# Nanobody substitutions against an Anayavirus recombinase-domain protein

An arginine on a β-strand, close to a valine and a glycine-rich loop, marks this site on the target, a resolvase/invertase-type recombinase catalytic domain-containing protein from Anayavirus. The binder was a nanobody, numbered here sequentially along its chain. All structures were predictions, and every binding outcome was computed from them rather than measured.

Target: MSEAVIELKADRQHGLTTALLDVALANARRGDLVVFWSPSSRESAEAFRMSRQLLDRQVVRVCAANGNQYVDYGSGGRVQFVWGRSREDVLCDTRTCGAAVYVFDDDHGSGAHIVRRNAMRDTRERARYF

Starting nanobody: QVQLVESGGGLVQTGDSLRLSCAASGRTSDLDSMGWFRQAPGKERELVAAIYFEVDYTYYADFAKGRFTISRDNAKNMLYLRMSSLKPEDTAVYYCAARDKSDTRPYWYYYGYWGQGTQVTVSS

Modelled complex:
Amino acid sequence: MSEAVIELKADRQHGLTTALLDVALANARRGDLVVFWSPSSRESAEAFRMSRQLLDRQVVRVCAANGNQYVDYGSGGRVQFVWGRSREDVLCDTRTCGAAVYVFDDDHGSGAHIVRRNAMRDTRERARYF
Amino acid sequence: QVQLVESGGGLVQTGDSLRLSCAASGRTSDLDSMGWFRQAPGKERELVAAIYFEVDYTYYADFAKGRFTISRDNAKNMLYLRMSSLKPEDTAVYYCAARDKSDTRPYWYYYGYWGQGTQVTVSS
């Protein structure tokens, strides 16, 4: 019982996070700045680790540093991995509010969802945030 | 510190070819990538093509594929953009840009070094 329940839950969460990562990576591959949000630092680190299985030859840089994990594409796009207490903080924080796509990997509360926004397109303005 | 100087811009007709050059000087060994950007009046600056040195990867925007070729002469610290089959839509100021390997910001959002730009005008 407990073994079967754990496996199904893990497979389900792994599959959903993988699908959300696929969306994030595809948008970054096209040149967008993408934020991938997780509820906690542990979950963010896990999502980053899982993303490594999904990278292709278009990736030109991977940063695994604590507190600053990201994947850069040759198009100039990025997936930035973040976490926080409030999704509103990510959308309103001057350091992350310039992204075009926000992927919220939230399996509590509002649930997992994607927000596409009008991103800042001025390269000089964007360079100040990341 | 790196300095970038573009040349080769000008007025050409639809269908013509043009080669842009960018001379890099200074501490060029600290760079990890170089690229060409363009900006038409009233539009956002956009990446045209980039070379990433360590991973030996070259990127082209969709509008550039098949028509433009980026290349680098590392011995001479020169970056080139050969543009062929030019269209009026290619009219813009073209910028050479370069990035220090120590910079952790997104590539297209921040290249730390920029040239002054060279105008390319394609008449119909």
């Amino acid at each position: 019982m407990s073994e079967a329940v754990i496996e199904l839950k893990a497979d389900r969460q792994h599959g959903l996070t993988t699908a959300l990562l696929d969306v994030a990576l595809a948008n970054a591959r096209r040149g967008d700045l993408v934020v991938f949000w997780s509820p906690s630092s542990r979950e963010s680190a896990e999502a980053f680790r899982m993303s490594r299985q999904l990278l292709d030859r278009q990736v030109v840089r991977v940063c695994a540093a604590n507190g600053n994990q990201y994947v850069d594409y040759g198009s100039g796009g990025r997936v930035q991995f973040v976490w926080g207490r409030s999704r509103e903080d990510v959308l309103c924080d001057t350091r992350t509010c310039g992204a075009a796509v926000y992927v919220f990997d939230d399996d509590h509360g509002s649930g997992a969802h994607i927000v596409r926004r009008n991103a800042m397109r001025d390269t000089r303005e964007r360079a100040r945030y990341f | 510190q790196v300095q970038l100087v573009e040349s080769g811009g000008g007025l050409v007709q639809t269908g013509d070819s043009l080669r842009l050059s960018c001379a890099a000087s200074g501490r060029t060994s600290d760079l990890d990538s170089m690229g060409w950007f363009r900006q038409a009046p009233g539009k956002e600056r956009e990446l045209v093509a980039a070379i990433y040195f360590e991973v030996d990867y070259t990127y082209y925007a969709d509008f550039a594929k098949g028509r433009f070729t980026i290349s680098r002469d590392n011995a001479k610290n020169m970056l080139y953009l050969r543009m062929s089959s030019l269209k009026p839509e290619d009219t813009a100021v073209y910028y050479c840009a370069a990035r220090d390997k120590s910079d952790t910001r997104p590539y297209w959002y921040y290249y730390g070094y920029w040239g002054q730009g060279t105008q390319v005008t394609v008449s119909s």

The nanobody's CDR2 loop initially lay against target Val60 and Gly74, while CDR3 reached across target Arg61, Arg78 and Leu33. Each design was made from the best one so far, called the parent, and compared with it.

## 1. Tyrosine 57 to proline

Changing tyrosine 57 to proline in CDR2 sent computed binding sharply down. The tyrosine had rested against target Gln58, Val60 and Gly74, whereas the variant could not be placed reliably. Proline lacks the broad ring and restricts the backbone, and either change may have disturbed the fit.

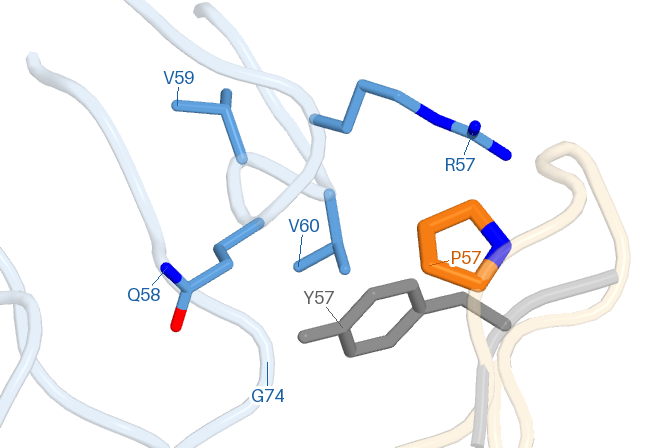
Tyrosine 57 to proline near target Gln58, Val60 and Gly74, with the old side chain gray, the new one orange and target residues blue. Dashes in these pictures mark polar contacts in a single prediction; a bond that most other predictions lack is treated as absent in the text.

## 2. Arginine 105 to methionine

Computed binding went down with arginine 105 to methionine in CDR3. The arginine's backbone had hydrogen-bonded to target Arg78; methionine only grazed target Asn68, Tyr70 and Arg78. The nanobody shifted, and its Thr104 lost backbone hydrogen bonds to target Tyr70 and Arg78. New contacts, including a salt bridge from binder Arg99 to target Asp72, apparently did not compensate.

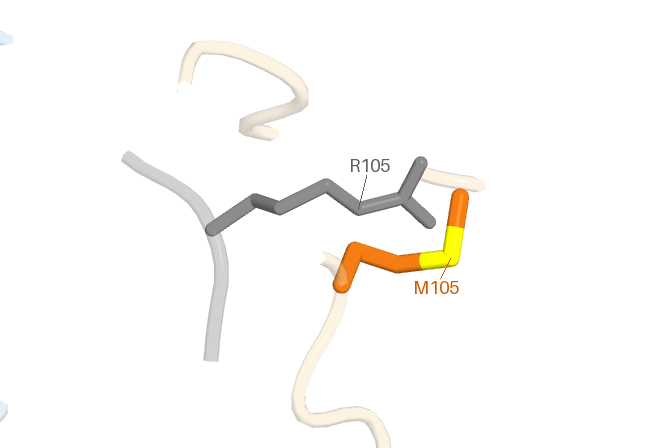
Arginine 105 to methionine, with the old binder overlaid on the new pose and no target residue near enough to draw.

## 3. Proline 106 to serine

Proline 106 to serine, also in CDR3, brought a large drop in computed binding. Proline had nestled against target Leu33, Arg78 and Phe130, but no dependable binding mode emerged with serine. A small polar residue probably replaced neither the nonpolar ring nor its hold on the loop's shape.

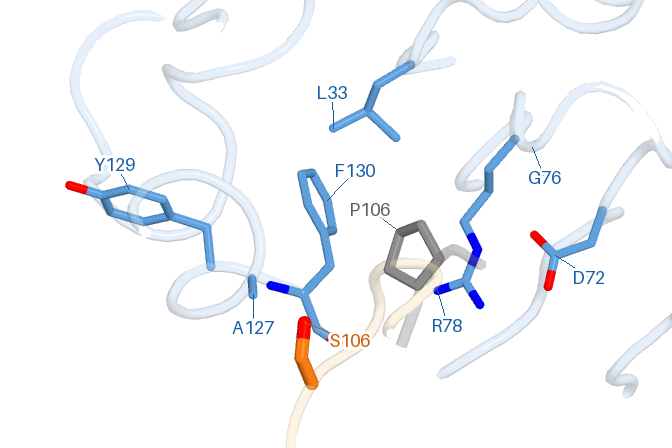
Proline 106 to serine, overlaid on the parent's pose near target Leu33, Arg78 and Phe130.

## 4. Arginine 99 to lysine

With arginine 99 to lysine in CDR3, computed binding went up. The arginine had sat near the like charges of target Arg61 and Arg78, while lysine was close only to Arg61. Reduced repulsion with the positive charge retained may explain the gain, which came despite lost hydrogen bonds from binder Arg105 to target Arg78 and binder Trp108 to target Gly76. This design became the parent.

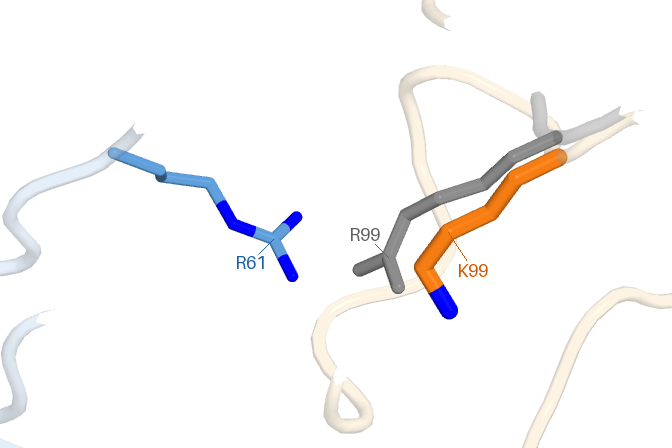
Arginine 99 to lysine beside target Arg61.

## 5. Aspartate 103 to methionine

Computed binding fell steeply after aspartate 103 to methionine in CDR3. The aspartate had hydrogen-bonded to target Arg61 through its backbone, and the variant's placement was uncertain. A backbone contact does not by itself explain a side-chain preference, though aspartate may have shaped the loop or suited the positive surroundings.

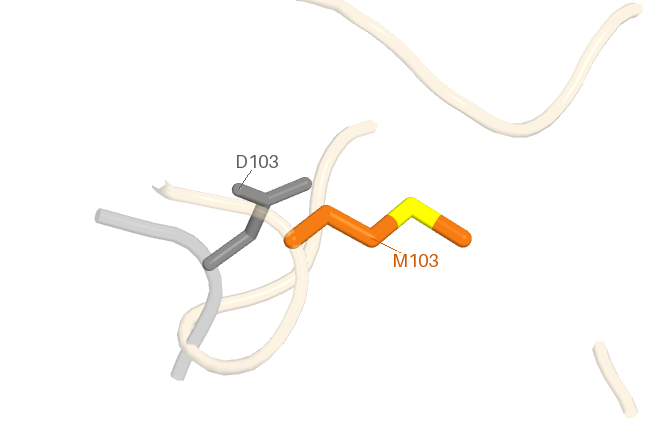
Aspartate 103 to methionine, with no target residue close enough to show.

## 6. Tryptophan 108 to lysine

Tryptophan 108 to lysine in CDR3 raised computed binding. Tryptophan had leaned on target Gly76 and Arg126. Lysine kept the Gly76 contact, added a backbone-to-backbone hydrogen bond there, and reached target Gly31, hydrogen-bonding to its backbone. Glycines leave the main chain accessible, which probably suited a slender, flexible donor. The substitution was carried forward.

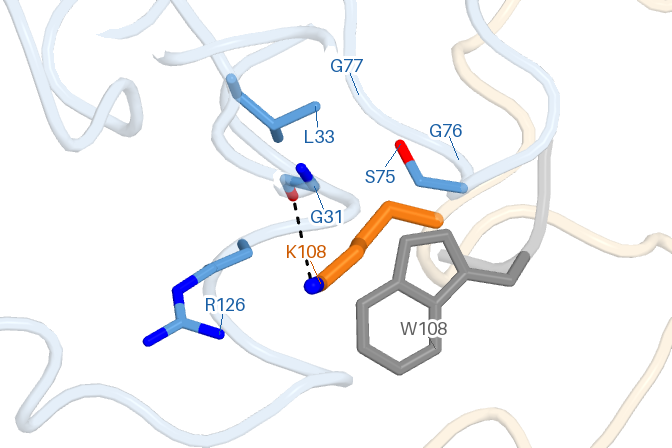
Tryptophan 108 to lysine among target Gly31, Gly76 and Arg126.

## 7. Tyrosine 110 to histidine

Computed binding rose with tyrosine 110 to histidine in CDR3. Tyrosine had hydrogen-bonded to the backbone of target Arg126 and lain against target Ala127 and Phe130; histidine only brushed the latter pair. However, binder Lys108 gained contact with target Leu33, and binder Tyr109 with target Ala127, suggesting that the smaller ring let its neighbors settle. The new parent carried Lys99, Lys108 and His110.

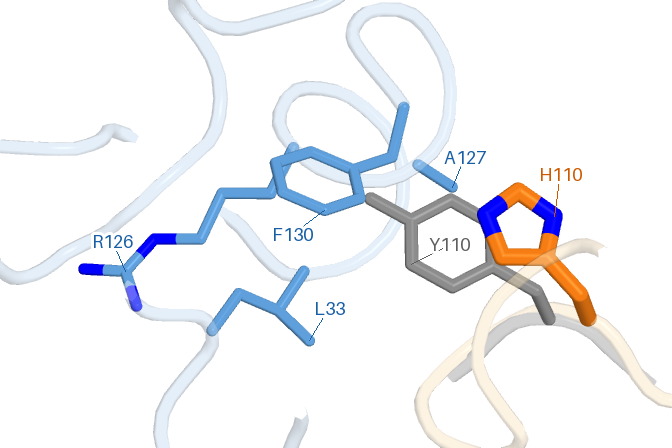
Tyrosine 110 to histidine near target Arg126, Ala127 and Phe130.

## 8. Proline 106 to glutamate

Proline 106 to glutamate drove computed binding far down. Where proline had met target Leu33, Arg78 and Phe130, glutamate gave no trustworthy arrangement. Although it could in principle pair with the arginine, a flexible, charged side chain seemed ill suited to this partly nonpolar patch.

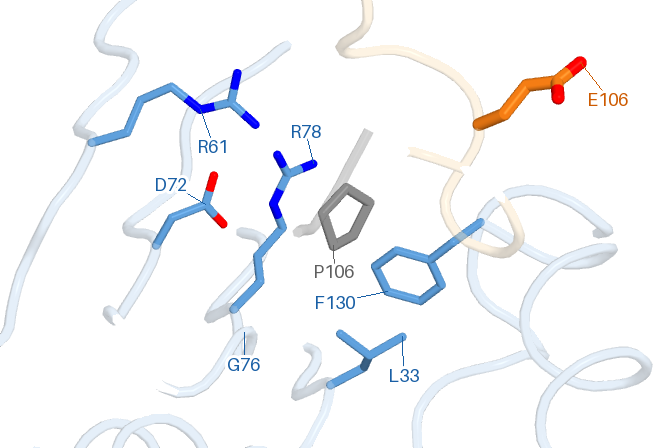
Proline 106 to glutamate, superimposed on the parent's pose near target Leu33, Arg78 and Phe130.

## 9. Tyrosine 107 to arginine

A large fall in computed binding followed tyrosine 107 to arginine in CDR3. Tyrosine had spanned target Val60, Arg61 and Asp72, but arginine made only glancing contact with target Leu33. The backbones of binder Asp103 and Arg105 also lost their hydrogen bonds to target Arg61. Removing the ring probably unseated the loop, perhaps aided by charge repulsion.

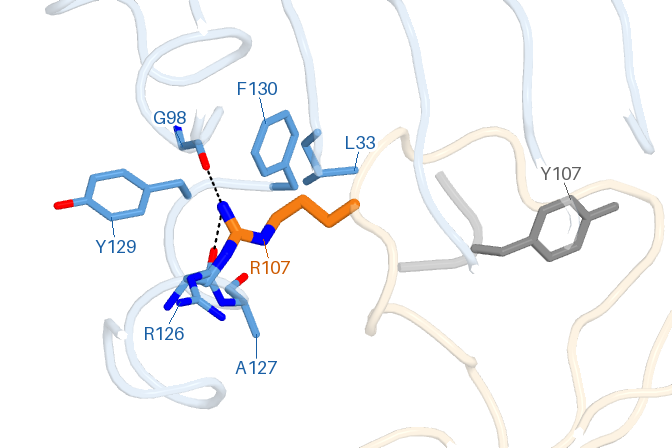
Tyrosine 107 to arginine near target Leu33, Ala127 and Phe130, with the old binder overlaid on the new pose.

## 10. Lysine 99 to aspartate

Lysine 99 to aspartate lowered computed binding greatly. A salt bridge to target Arg61 replaced the like-charge pairing, but the nanobody moved. Its Asp103 and Arg105 lost their backbone hydrogen bonds to that arginine, and its Pro106 left target Leu33. The salt bridge apparently came at the expense of the wider CDR3 fit.

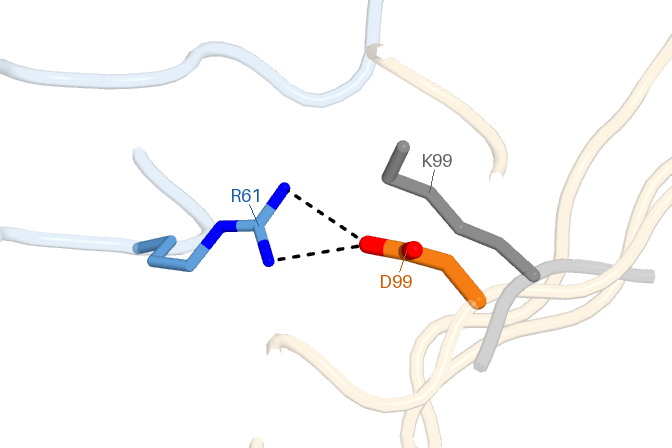
Lysine 99 to aspartate beside target Arg61.

## 11. Proline 106 to phenylalanine

Computed binding went down heavily with proline 106 to phenylalanine. The larger ring kept target Leu33 and Arg78, left Phe130, and reached target Val35, Gln80, Thr96 and Ala99. The nanobody was displaced, forming other contacts but pulling its Tyr107 off target Val60 and Arg61. Together with serine and glutamate, this suggested that proline's compact, rigid shape mattered more than hydrophobicity alone.

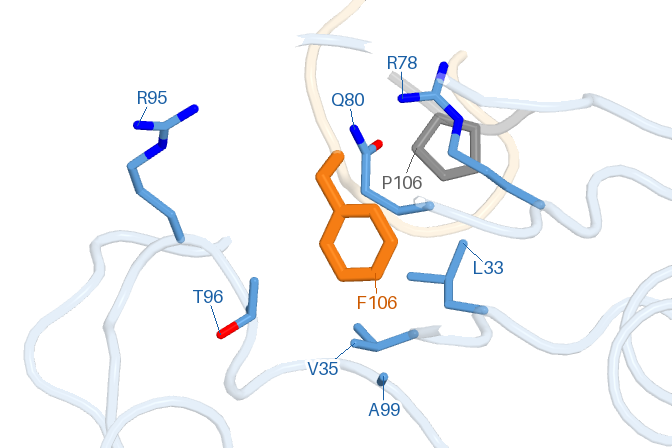
Proline 106 to phenylalanine near target Leu33, Val35, Arg78 and Gln80, with the old binder superimposed on the new pose.

## 12. Tyrosine 52 to tryptophan

Tyrosine 52 to tryptophan in CDR2 cut computed binding sharply. Tryptophan still touched target Val60 and Gly74 but lacked tyrosine's hydrogen bond to the Gly74 backbone. A salt bridge between binder Asp32 in CDR1 and target Arg61 also disappeared. The position likely needed tyrosine's hydroxyl as well as its ring.

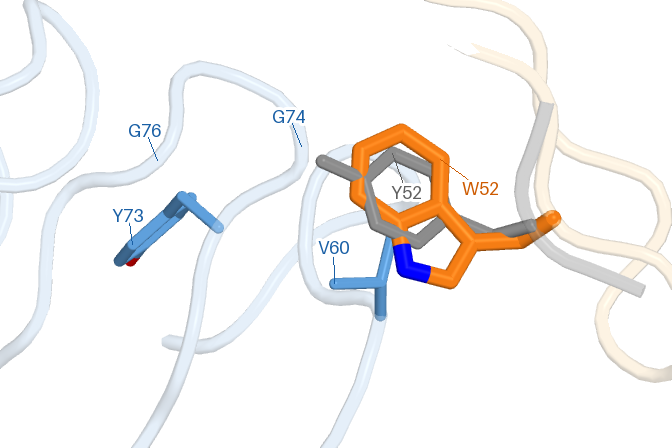
Tyrosine 52 to tryptophan beside target Val60 and Gly74.

## 13. Tyrosine 57 to tryptophan

With tyrosine 57 to tryptophan, computed binding dropped a long way. The new ring kept target Gln58 but traded Val60 and Gly74 for target Arg57, and binder Lys108 lost target Leu33. Given the proline result, the position appeared to favor tyrosine's particular size and shape.

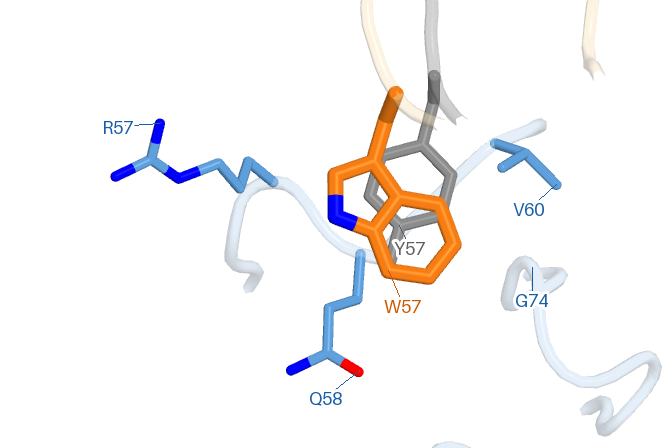
Tyrosine 57 to tryptophan near target Arg57, Gln58, Val60 and Gly74.

## 14. Tyrosine 59 to glutamine

Computed binding declined steeply with tyrosine 59 to glutamine in CDR2. Tyrosine had covered target Gly74 and Ser75, whereas glutamine reached only Gly74. Despite some new CDR3 contacts, binder Tyr57 left target Gly74, and binder Lys108 lost its Gly31 hydrogen bond and Leu33 contact on the target. The flat ring may have supported both binder loops.

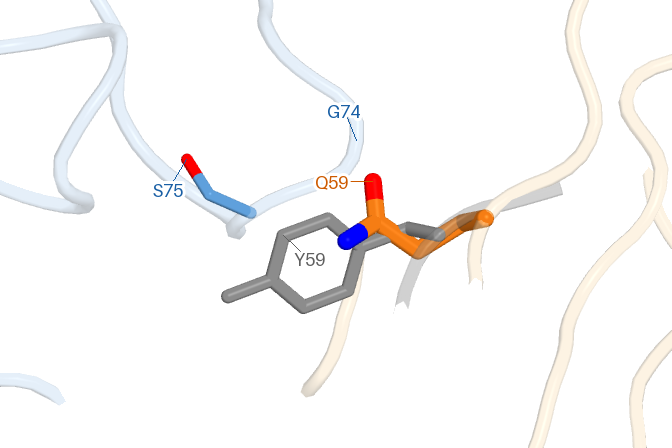
Tyrosine 59 to glutamine beside target Gly74 and Ser75.

## 15. Tyrosine 107 to methionine

Tyrosine 107 to methionine took computed binding far below the parent's. Methionine retained target Val60 and Arg61 but missed Asp72, and the salt bridge from binder Asp32 to target Arg61 was lost. As with arginine, a flexible chain seemed unable to replace the ring's broad face.

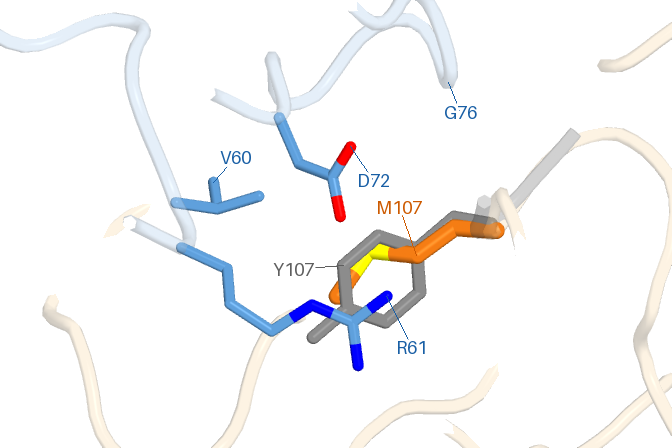
Tyrosine 107 to methionine among target Val60, Arg61 and Asp72.

## The resulting nanobody

Design 7 was the best overall, combining arginine 99 to lysine, tryptophan 108 to lysine and tyrosine 110 to histidine. Its computed binding was far above that of the start, and its interface was predicted with confidence.

Final nanobody: QVQLVESGGGLVQTGDSLRLSCAASGRTSDLDSMGWFRQAPGKERELVAAIYFEVDYTYYADFAKGRFTISRDNAKNMLYLRMSSLKPEDTAVYYCAAKDKSDTRPYKYHYGYWGQGTQVTVSS

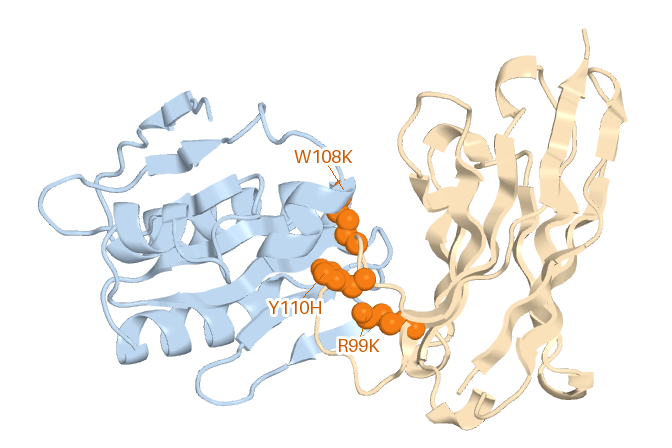
The whole final complex, with the target pale blue, the binder pale orange and side chains that differ from the start as orange spheres.

## What the predictions favored

The predictions favored tyrosines at binder positions 52, 57 and 59 over target Val60 and the Gly74 loop, with Tyr52 hydrogen-bonding to the backbone. In CDR3 they favored compact Pro106 against target Leu33, Arg78 and Phe130, and aromatic Tyr107 across target Val60, Arg61 and Asp72. Target Arg61 was best engaged by a salt bridge from binder Asp32 and by the backbones of binder Asp103 and Arg105.

Lysine was preferred at binder position 99 and at 108, where it reached exposed target backbone, and the smaller histidine ring was preferred at 110. The changes to avoid were bulkier rings at 52, 57 or 106, loss of the ring at 57, 59, 106 or 107, methionine at 103 or 105, and aspartate at 99. An added salt bridge or broader local contact did not improve predicted binding when it displaced the rest of CDR3.